# Side-chain swaps in a nanobody against a LysR family protein

The target is a LysR family substrate-binding domain-containing protein from Actinomycetes, possibly a single domain of it. Its site is a largely hydrophobic surface of strands and helices, with a few charged residues.

Target sequence: MDLVIRTGWTAHNITELLAGRLDAAFVRPPLDDAGLEFRHIAREELLVAVPADHPLARERRLTRGRIAAEPVILWPRENAPGMHDLISRQLWPDGGPRIVREEPDDEQLLLSVAAGTGIAPVPEGRARALRIPGVRLKRVTAPMPTVDLALAHPSANAAPALGGLLSLVDALAGP

Starting nanobody: DVQLQASGGGSVQAGGSLRLSCVASQNISDFVAMGWYRQVPGSQRERVALIIDGVKLYAGSVEGRFTISRDNAKNSIYLQMNNLKPEDSAVYYCRAFYRREYWGQGTQVTVSS

Computed backbone of the complex, before any changes:
């Protein structure tokens, strides 16, 4: 009856779903979909976190040229390869980011931004929830960069409570 | 078993504001999702606002006017409704998912011209 659900890194969650240790997980597409089904939840704006005392913090919006000039902190690619590459293509279309640190924990990543190590892309919802002092969140000029959030589950899962979770994001409530 | 109690409905004139509250019978920190739905007689319940995995979703008709929030210390979620319109009149229900779905009883919102 009760579901086992987890938030966390997409690659780990996919492994756990396929192993049967999770019934569902939140993931950040694009992904390999073998053995899994997905329900889109949201498309979310991608913000750039900068140190609060950095000149970029005073800009109304950041251009990709200004972003390209800065050292970058990202998550290790293996934690979410599709999201990593999608973010890189959207923000650094002309040669990729100059990554100076990989940080798997998003709170520690933002603390490194606050300390002046570099800038970092973050989904808006998570960035605003963490509220790290010394960080300013900046929007990027058009086209607006985005990431998606989806719910993943094994294709063969028929648990009744899964139907309830899937229907929760629908515009209409059943029956 | 989780119980949800919605409150804060009432009558207001167009342009007014209301704040709906939904109190859960247990700690909400582990809830996967929480949100608000509304229903006009003769229609299905429709999603108004949802918090899921830290992401807030709104129906297009209320975006910019309504704000959903949660307060884990009070086991509560809220819907702040500003610039209310007559078409916002409905029974509002809170909904949550904690291992399975739960619904609160409705609270009536009536907006007069």
């Amino acid at each position: 009856m009760d579901l086992v659900i987890r938030t966390g890194w997409t690659a780990h969650n996919i492994t756990e779903l396929l192993a049967g240790r999770l019934d569902a997980a939140f993931v950040r597409p694009p992904l390999d979909d073998a053995g899994l089904e997905f329900r889109h939840i949201a498309r979310e704006e991608l913000l750039v976190a900068v140190p609060a005392d950095h000149p970029l913090a005073r800009e109304r919006r950041l251009t990709r040229g200004r972003i390209a000039a800065e050292p970058v902190i990202l998550w290790p690619r293996e934690n979410a390869p599709g999201m990593h590459d999608l973010i890189s293509r959207q923000l650094w279309p002309d040669g990729g980011p100059r990554i100076v640190r990989e940080e798997p924990d998003d709170e520690q990543l933002l603390l490194s931004v606050a300390a002046g190590t570099g800038i970092a892309p973050v989904p808006e919802g998570r960035a605003r929830a963490l509220r790290i002092p010394g960080v300013r969140l900046k929007r990027v000029t058009a086209p607006m960069p985005t990431v998606d959030l989806a719910l993943a589950h094994p294709s063969a899962n028929a648990a009744p409570a899964l139907g309830g979770l899937l229907s929760l994001v629908d515009a209409l409530a059943g029956p | 078993d989780v119980q949800l109690q919605a409150s804060g409905g009432g009558s207001v004139q167009a342009g007014g504001s209301l704040r709906l509250s939904c109190v859960a019978s247990q700690n909400i920190s582990d809830f996967v999702a929480m949100g608000w739905y509304r229903q006009v007689p003769g229609s299905q319940r429709e999603r108004v606002a949802l918090i899921i995995d830290g992401v807030k979703l709104y129906a297009g008709s209320v975006e910019g006017r309504f704000t959903i929030s949660r307060d884990n210390a009070k086991n509560s979620i809220y819907l702040q409704m500003n610039n209310l319109k007559p078409e916002d009149s409905a029974v509002y229900y809170c909904r949550a998912f904690y291992r399975r779905e739960y619904w609160g009883q409705g609270t009536q919102v009536t907006v007069s011209s």

Numbering runs sequentially along each chain, without an antibody scheme. Initially, the binder's CDR2 covers target Phe26, Ile41 and Leu149, while CDR3 reaches the target's N-terminus and the helix carrying Leu168. All structures and binding effects here are computed estimates, not measurements.

Each trial applies swaps to the template, the best binder so far.

## Trial 1: Gly54Tyr, Ala96Tyr, Arg99Gln

The predicted effect of these swaps is weaker binding. Binder Tyr54 reaches target Arg126 and Ala129, but Tyr96 finds no steady partner. Gln99 gains a backbone hydrogen bond to target Leu3 and loses arginine's salt bridge with Asp2, possibly a poor exchange.

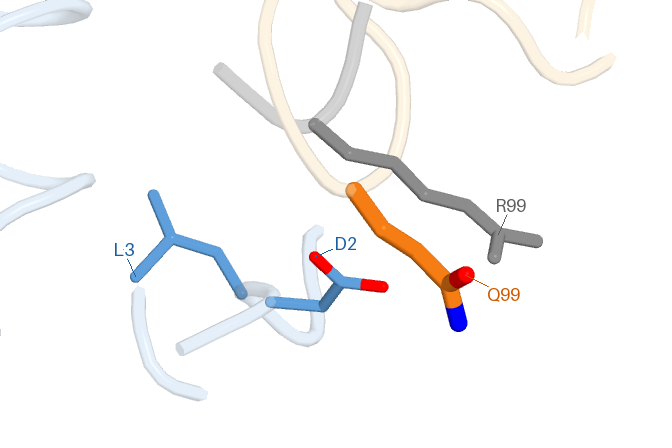
Arg99Gln beside target Asp2 and Leu3, with the old side chain gray, the new orange and target residues blue. In every panel, a dashed line is a polar contact in that particular model; only those that persist from model to model count as bonds in the text.

## Trial 2: Asp53Val, Phe97Tyr, Glu101Asp

When these swaps are applied, binding is expected to strengthen, and the variant becomes the template. Binder Val53 keeps target Phe26 and adds Leu149, a nonpolar patch that plausibly suits valine better than aspartate. Tyr97 trades target Leu3 and Gly164 for Leu168, while Asp101 loses glutamate's faint contacts. No swap can be credited alone.

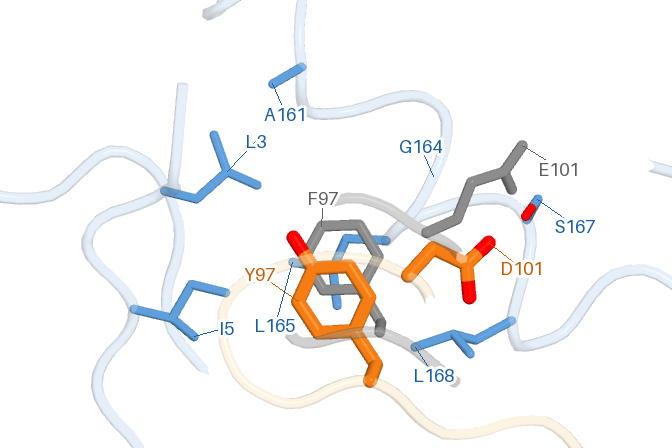
Phe97Tyr and Glu101Asp near target Ile5, Leu165 and Leu168.

## Trial 3: Leu50Ser, Tyr97Arg

This variant's predicted affinity comes out far behind the template's. No reliable binding arrangement emerges. Both replaced side chains lie against target Leu168 in the template, so a small polar group and a charge probably fit that hydrophobic surface poorly.

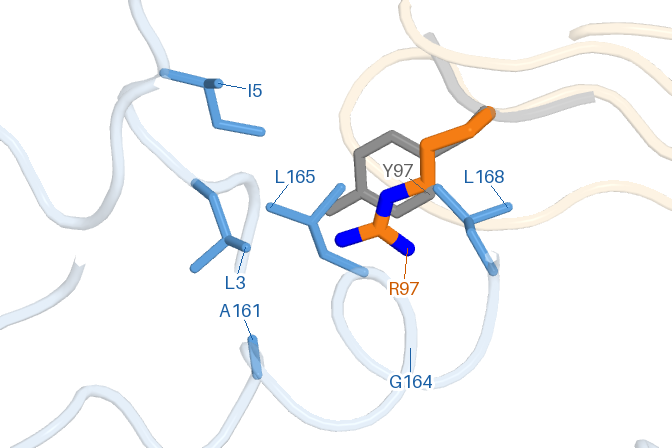
Tyr97Arg overlaid on the template's pose, near target Ile5, Leu165 and Leu168.

## Trial 4: Ile52Val, Tyr97Phe, Asp101Glu

Following these swaps, modelled affinity decreases relative to the template. Binder positions 52 and 97 both lose target Leu168, and Glu101 only grazes target Gly164. Framework hydrogen bonds to target Val169 and Ala173 disappear, and new contacts with Leu172 apparently do not compensate.

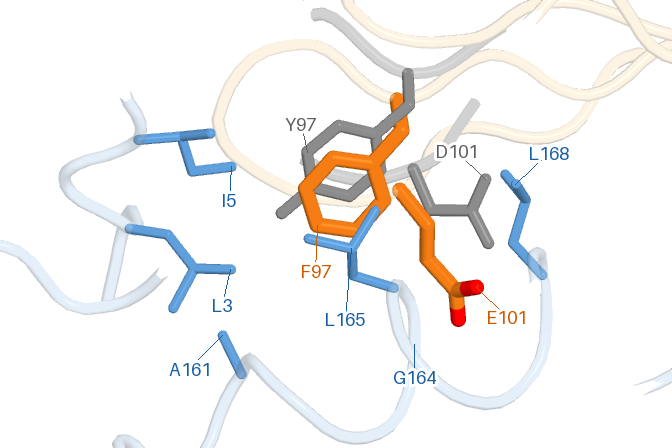
Tyr97Phe and Asp101Glu near target Leu3, Gly164 and Leu168.

## Trial 5: Gly54Gln, Arg99His

The expected effect of this pair is that binding weakens. Binder Gln54 meets target Arg126 and Ala129, and His99 hydrogen-bonds to the target's Leu3 backbone. However, Tyr97 leaves target Leu168 and the same framework hydrogen bonds vanish, perhaps outweighing those gains.

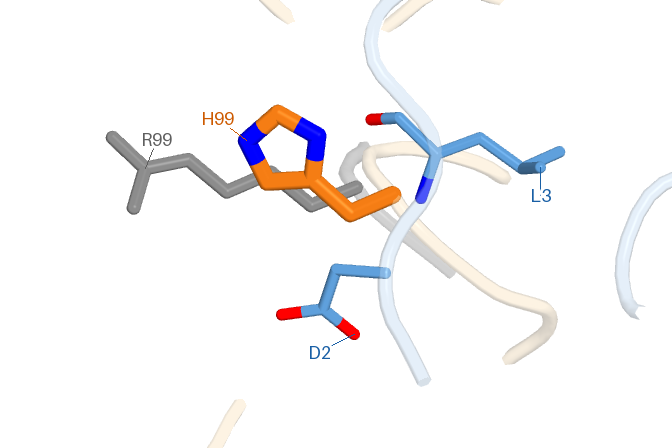
Arg99His beside target Asp2 and Leu3.

## Trial 6: Leu50Ser, Val53Pro, Arg99Leu

With these swaps, binding is predicted to weaken sharply. The binder's placement becomes uncertain. Serine may leave target Leu168 poorly covered, proline may distort CDR2, and leucine offers no charge to complement target Asp2.

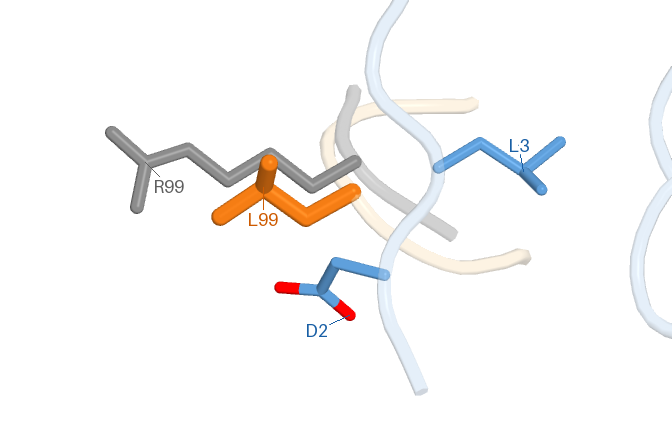
Arg99Leu overlaid on the template's pose, beside target Asp2 and Leu3.

## Trial 7: Val53Asp, Gly54Phe, Tyr97Phe

Set against the template, this variant's computed affinity comes out behind. Binder Phe54 rests against target Gly125, Arg126 and Ala129, but Asp53 gives up target Leu149 and Phe97 gives up target Leu168. These hydrophobic losses, with several broken hydrogen bonds elsewhere, may explain the decline.

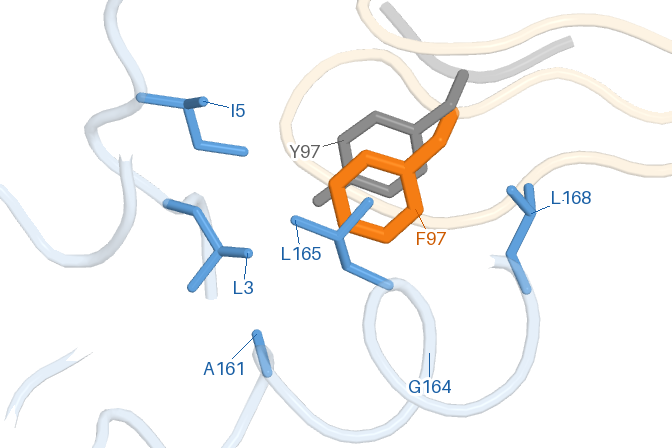
Tyr97Phe among target Leu3, Ile5, Leu165 and Leu168.

## Trial 8: Ala33Thr, Gly54Ser

Predicted affinity decreases greatly following these swaps. No dependable complex is modelled. Binder Ala33 sits against target Leu168, where branched threonine may lack room, although a contribution from Ser54 cannot be excluded.

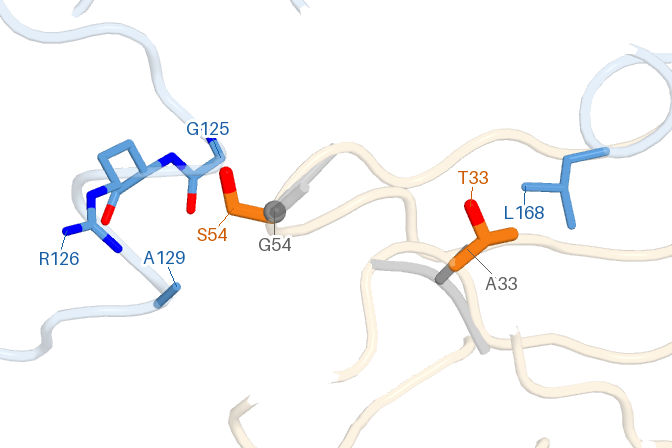
Gly54Ser and Ala33Thr overlaid on the template's pose, near target Arg126 and Leu168.

## Trial 9: Tyr97Arg, Arg99Asp

The predicted effect of this pair is much weaker binding. With the geometry unresolved, only the old contacts offer clues. Binder Arg97 would put charge among target Ile5, Leu165 and Leu168, and Asp99 could repel target Asp2.

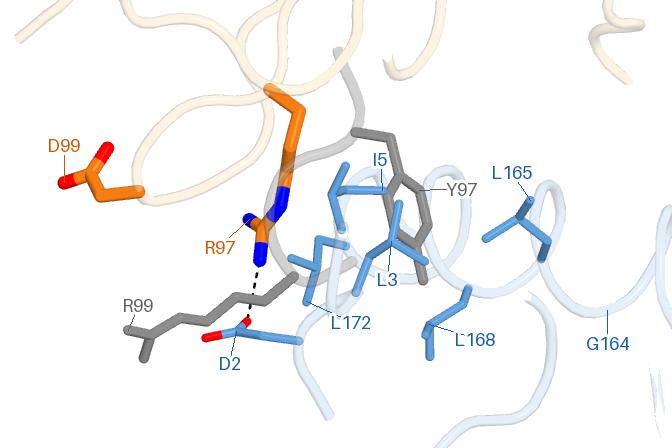
Tyr97Arg and Arg99Asp near target Asp2, Ile5 and Leu165.

## Trial 10: Leu50Phe, Ile52Ser, Gly54Leu

When these swaps are applied, binding is expected to weaken greatly. The binder cannot be placed reliably. Its Phe50 may crowd target Leu168, while Ser52 removes the hydrocarbon that covers target Phe26 and Ile41.

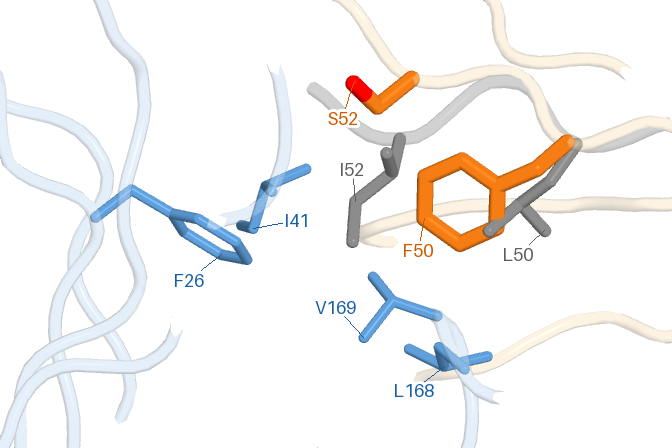
Ile52Ser and Leu50Phe overlaid on the template's pose, near target Phe26, Ile41 and Leu168.

## Trial 11: Val55Thr, Leu57Tyr

This variant's modelled affinity falls far behind the template's. Its position on the target is unclear. Binder Thr55 would bring a hydroxyl against nonpolar target Leu149, and Tyr57 may be too bulky where leucine skims target Ile41 and Ala42.

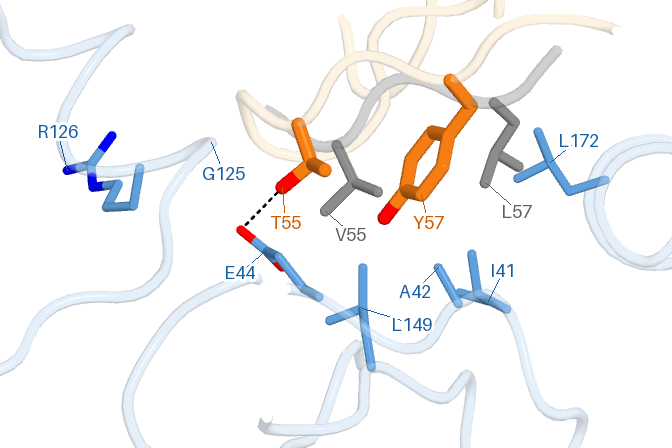
Val55Thr and Leu57Tyr near target Ile41, Ala42 and Leu149.

## Trial 12: Leu50Ala, Ile52Val, Gly54Asp

Following these swaps, predicted affinity increases, and all three enter the template. Binder Asp54 settles against target Gly125 and Ala129 and forms a salt bridge with Arg126. Ala50 and Val52 retreat from target Leu168, which binder Tyr37 now contacts, and Val52 adds target Val169. Charge pairing and repacking may both help. The framework hydrogen bonds lost in trials 4 and 5 go here too, so they appear dispensable.

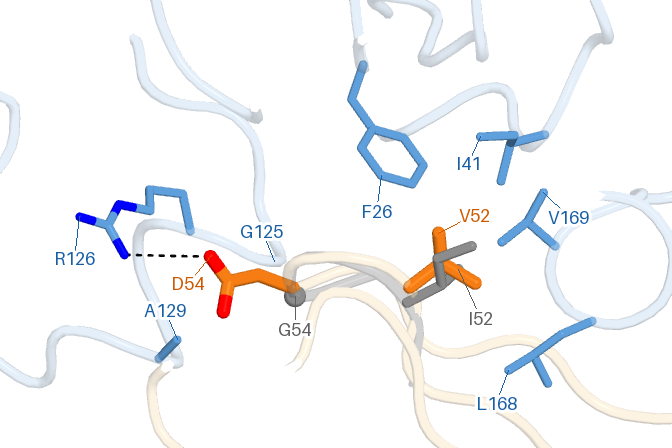
Ile52Val and Gly54Asp near target Phe26, Ile41 and Arg126.

## Trial 13: Val53Ile, Asp54Gly, Tyr97Phe

These swaps are predicted to leave binding neither stronger nor weaker, so the template stays. Binder Gly54 forfeits the salt bridge, while Ile53 adds target Leu149 and Phe97 adds target Leu3. Either the extra packing compensates or the bridge contributes little.

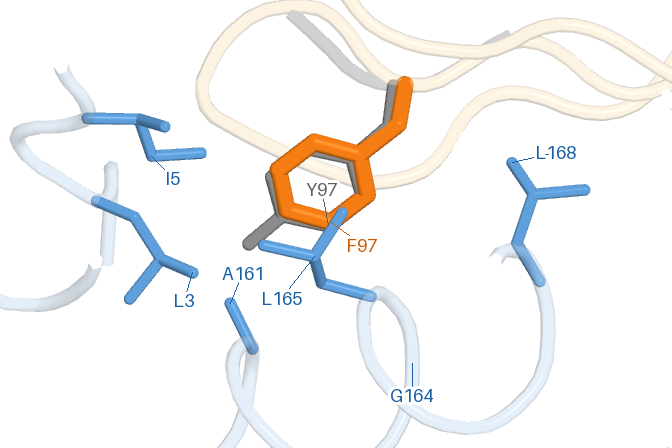
Tyr97Phe beside target Leu3, Ile5, Gly164 and Leu165.

## Trial 14: Asp54Phe, Tyr97Phe

With this pair, predicted binding persists about unchanged, and the template is kept. Binder Phe54 covers the same target residues as aspartate without the salt bridge, and Phe97 again adds target Leu3. A negative charge at position 54 therefore seems optional in this combination.

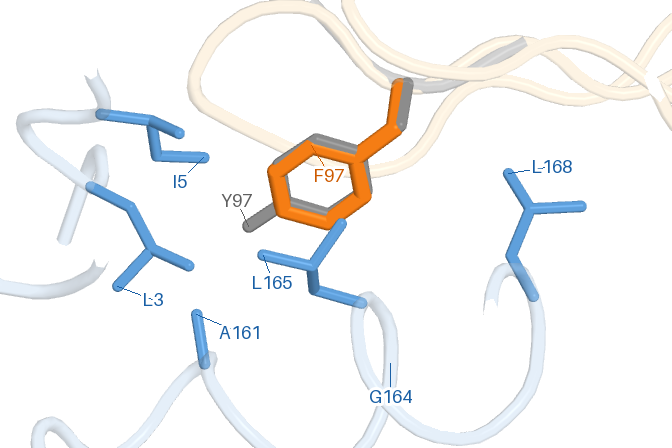
Tyr97Phe near target Leu3, Ile5 and Leu165.

## Trial 15: Ala50Trp, Asp54Tyr

The computed affinity of this variant comes out far behind the template's. It yields no trustworthy complex. Because binder position 54 accommodates a ring in trial 14, crowding of target Leu168 by Trp50 is the likelier cause, though it is not isolated.

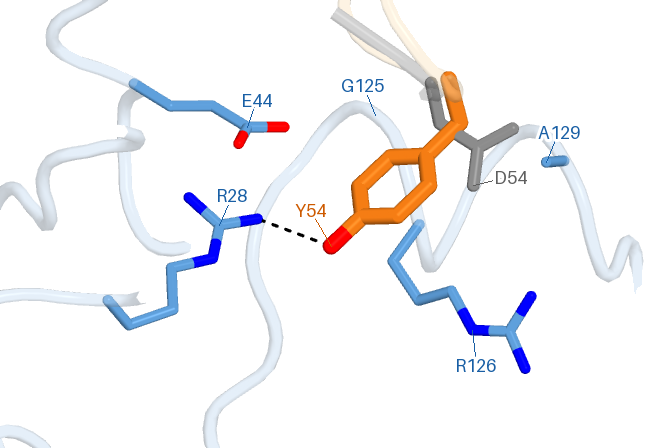
Asp54Tyr near target Gly125, Arg126 and Ala129.

## Trial 16: Arg95Leu, Tyr98Gly

Predicted affinity increases greatly following this pair, which joins the template. Binder Leu95 makes no steady contact, surrendering arginine's hydrogen bonds to target Gly164 and Ser167. Gly98 replaces an unengaged tyrosine and merely brushes target Leu3 and Ile5. Elsewhere, binder Val32 gains target Ile5 and Ala50 closes onto target Leu168, while other contacts lapse. The contacts do not explain so large a gain; CDR3 may simply seat more easily.

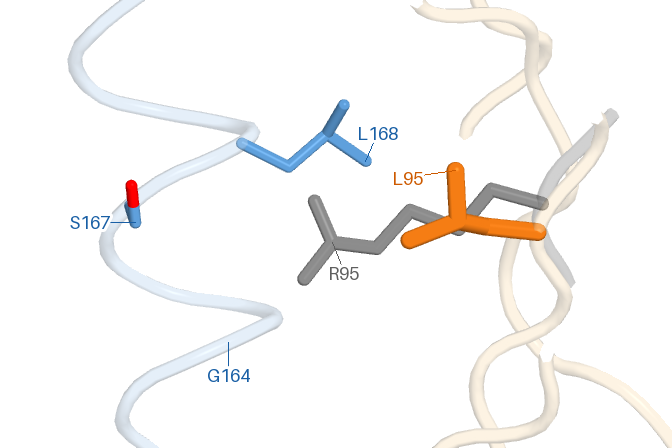
Arg95Leu beside target Gly164, Ser167 and Leu168.

## Trial 17: Val32Phe, Tyr58Arg, Tyr97Thr

The predicted effect of these swaps is far weaker binding. Binder Phe32 adds target Thr7, and position 58 remains marginal. Thr97 keeps target Leu165 but loses Gly164 and Leu168, suggesting that it is too short to replace the ring.

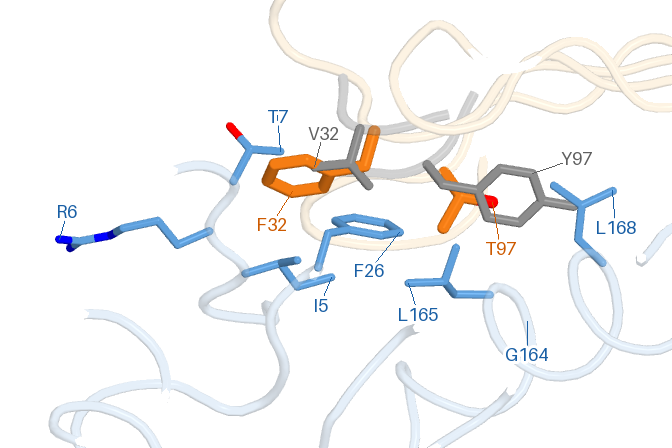
Val32Phe and Tyr97Thr near target Thr7, Phe26 and Leu165.

## Trial 18: Val32Pro, Val52Ile, Asp54Gly

When these swaps are applied, binding is expected to weaken. Binder Pro32 exchanges target Ile5 for Thr7, Ile52 reaches nothing new, and Gly54 loses target Arg126 and Ala129. Unlike in trial 13, the remaining changes apparently fail to offset that loss.

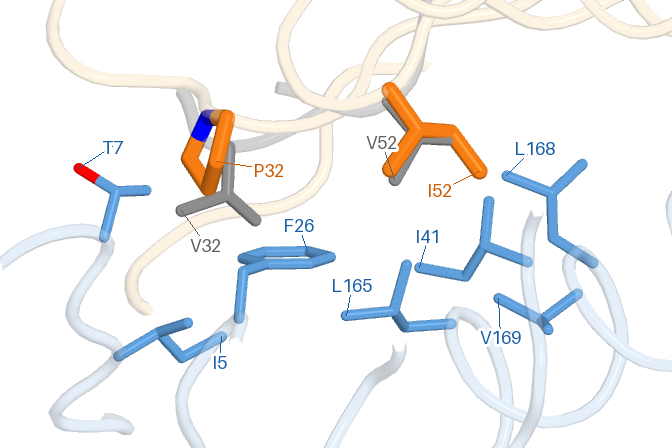
Val52Ile and Val32Pro near target Ile5, Phe26 and Ile41.

## The resulting design

The best design comes from trial 16 and is predicted to bind far better than the start, with a confidently modelled interface. It carries Leu50Ala, Ile52Val, Asp53Val, Gly54Asp, Arg95Leu, Phe97Tyr, Tyr98Gly and Glu101Asp.

Final nanobody: DVQLQASGGGSVQAGGSLRLSCVASQNISDFVAMGWYRQVPGSQRERVAAIVVDVKLYAGSVEGRFTISRDNAKNSIYLQMNNLKPEDSAVYYCLAYGRRDYWGQGTQVTVSS

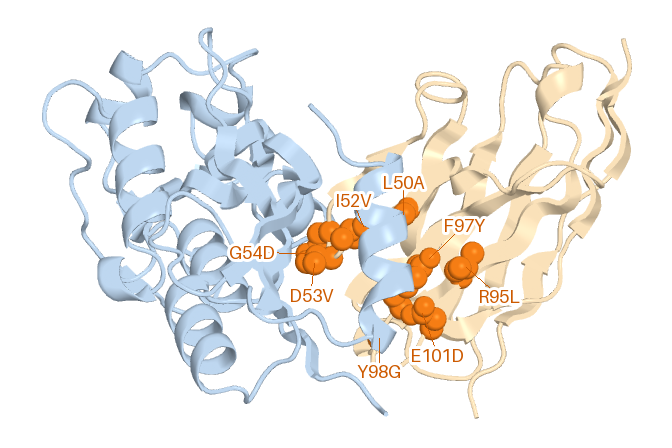
The final complex, with the target pale blue, the binder pale orange and side chains differing from the start as orange spheres.

## What this target wants

The predictions favor compact hydrophobic side chains over the target's strands: binder Val32, Val52 and Val53 around target Phe26, Val55 on target Leu149, and Leu57 on target Ile41. Against the target's Leu168 helix, they favor Arg47, a modest nonpolar residue at 50 and an aromatic ring at 97. Leu95 and Gly98 are favored as a pair, despite little direct contact.

Complementary charges complete the interface, with binder Arg99 and Arg100 beside target Asp2, and binder Asp54 against target Arg126, although that salt bridge appears replaceable.

Because every trial combines swaps, the warnings are inferences. The predictions disfavor combinations with serine or a large ring at binder position 50, arginine or threonine at 97, polar replacements at 33, 52 or 55, or removal of the arginine at 99.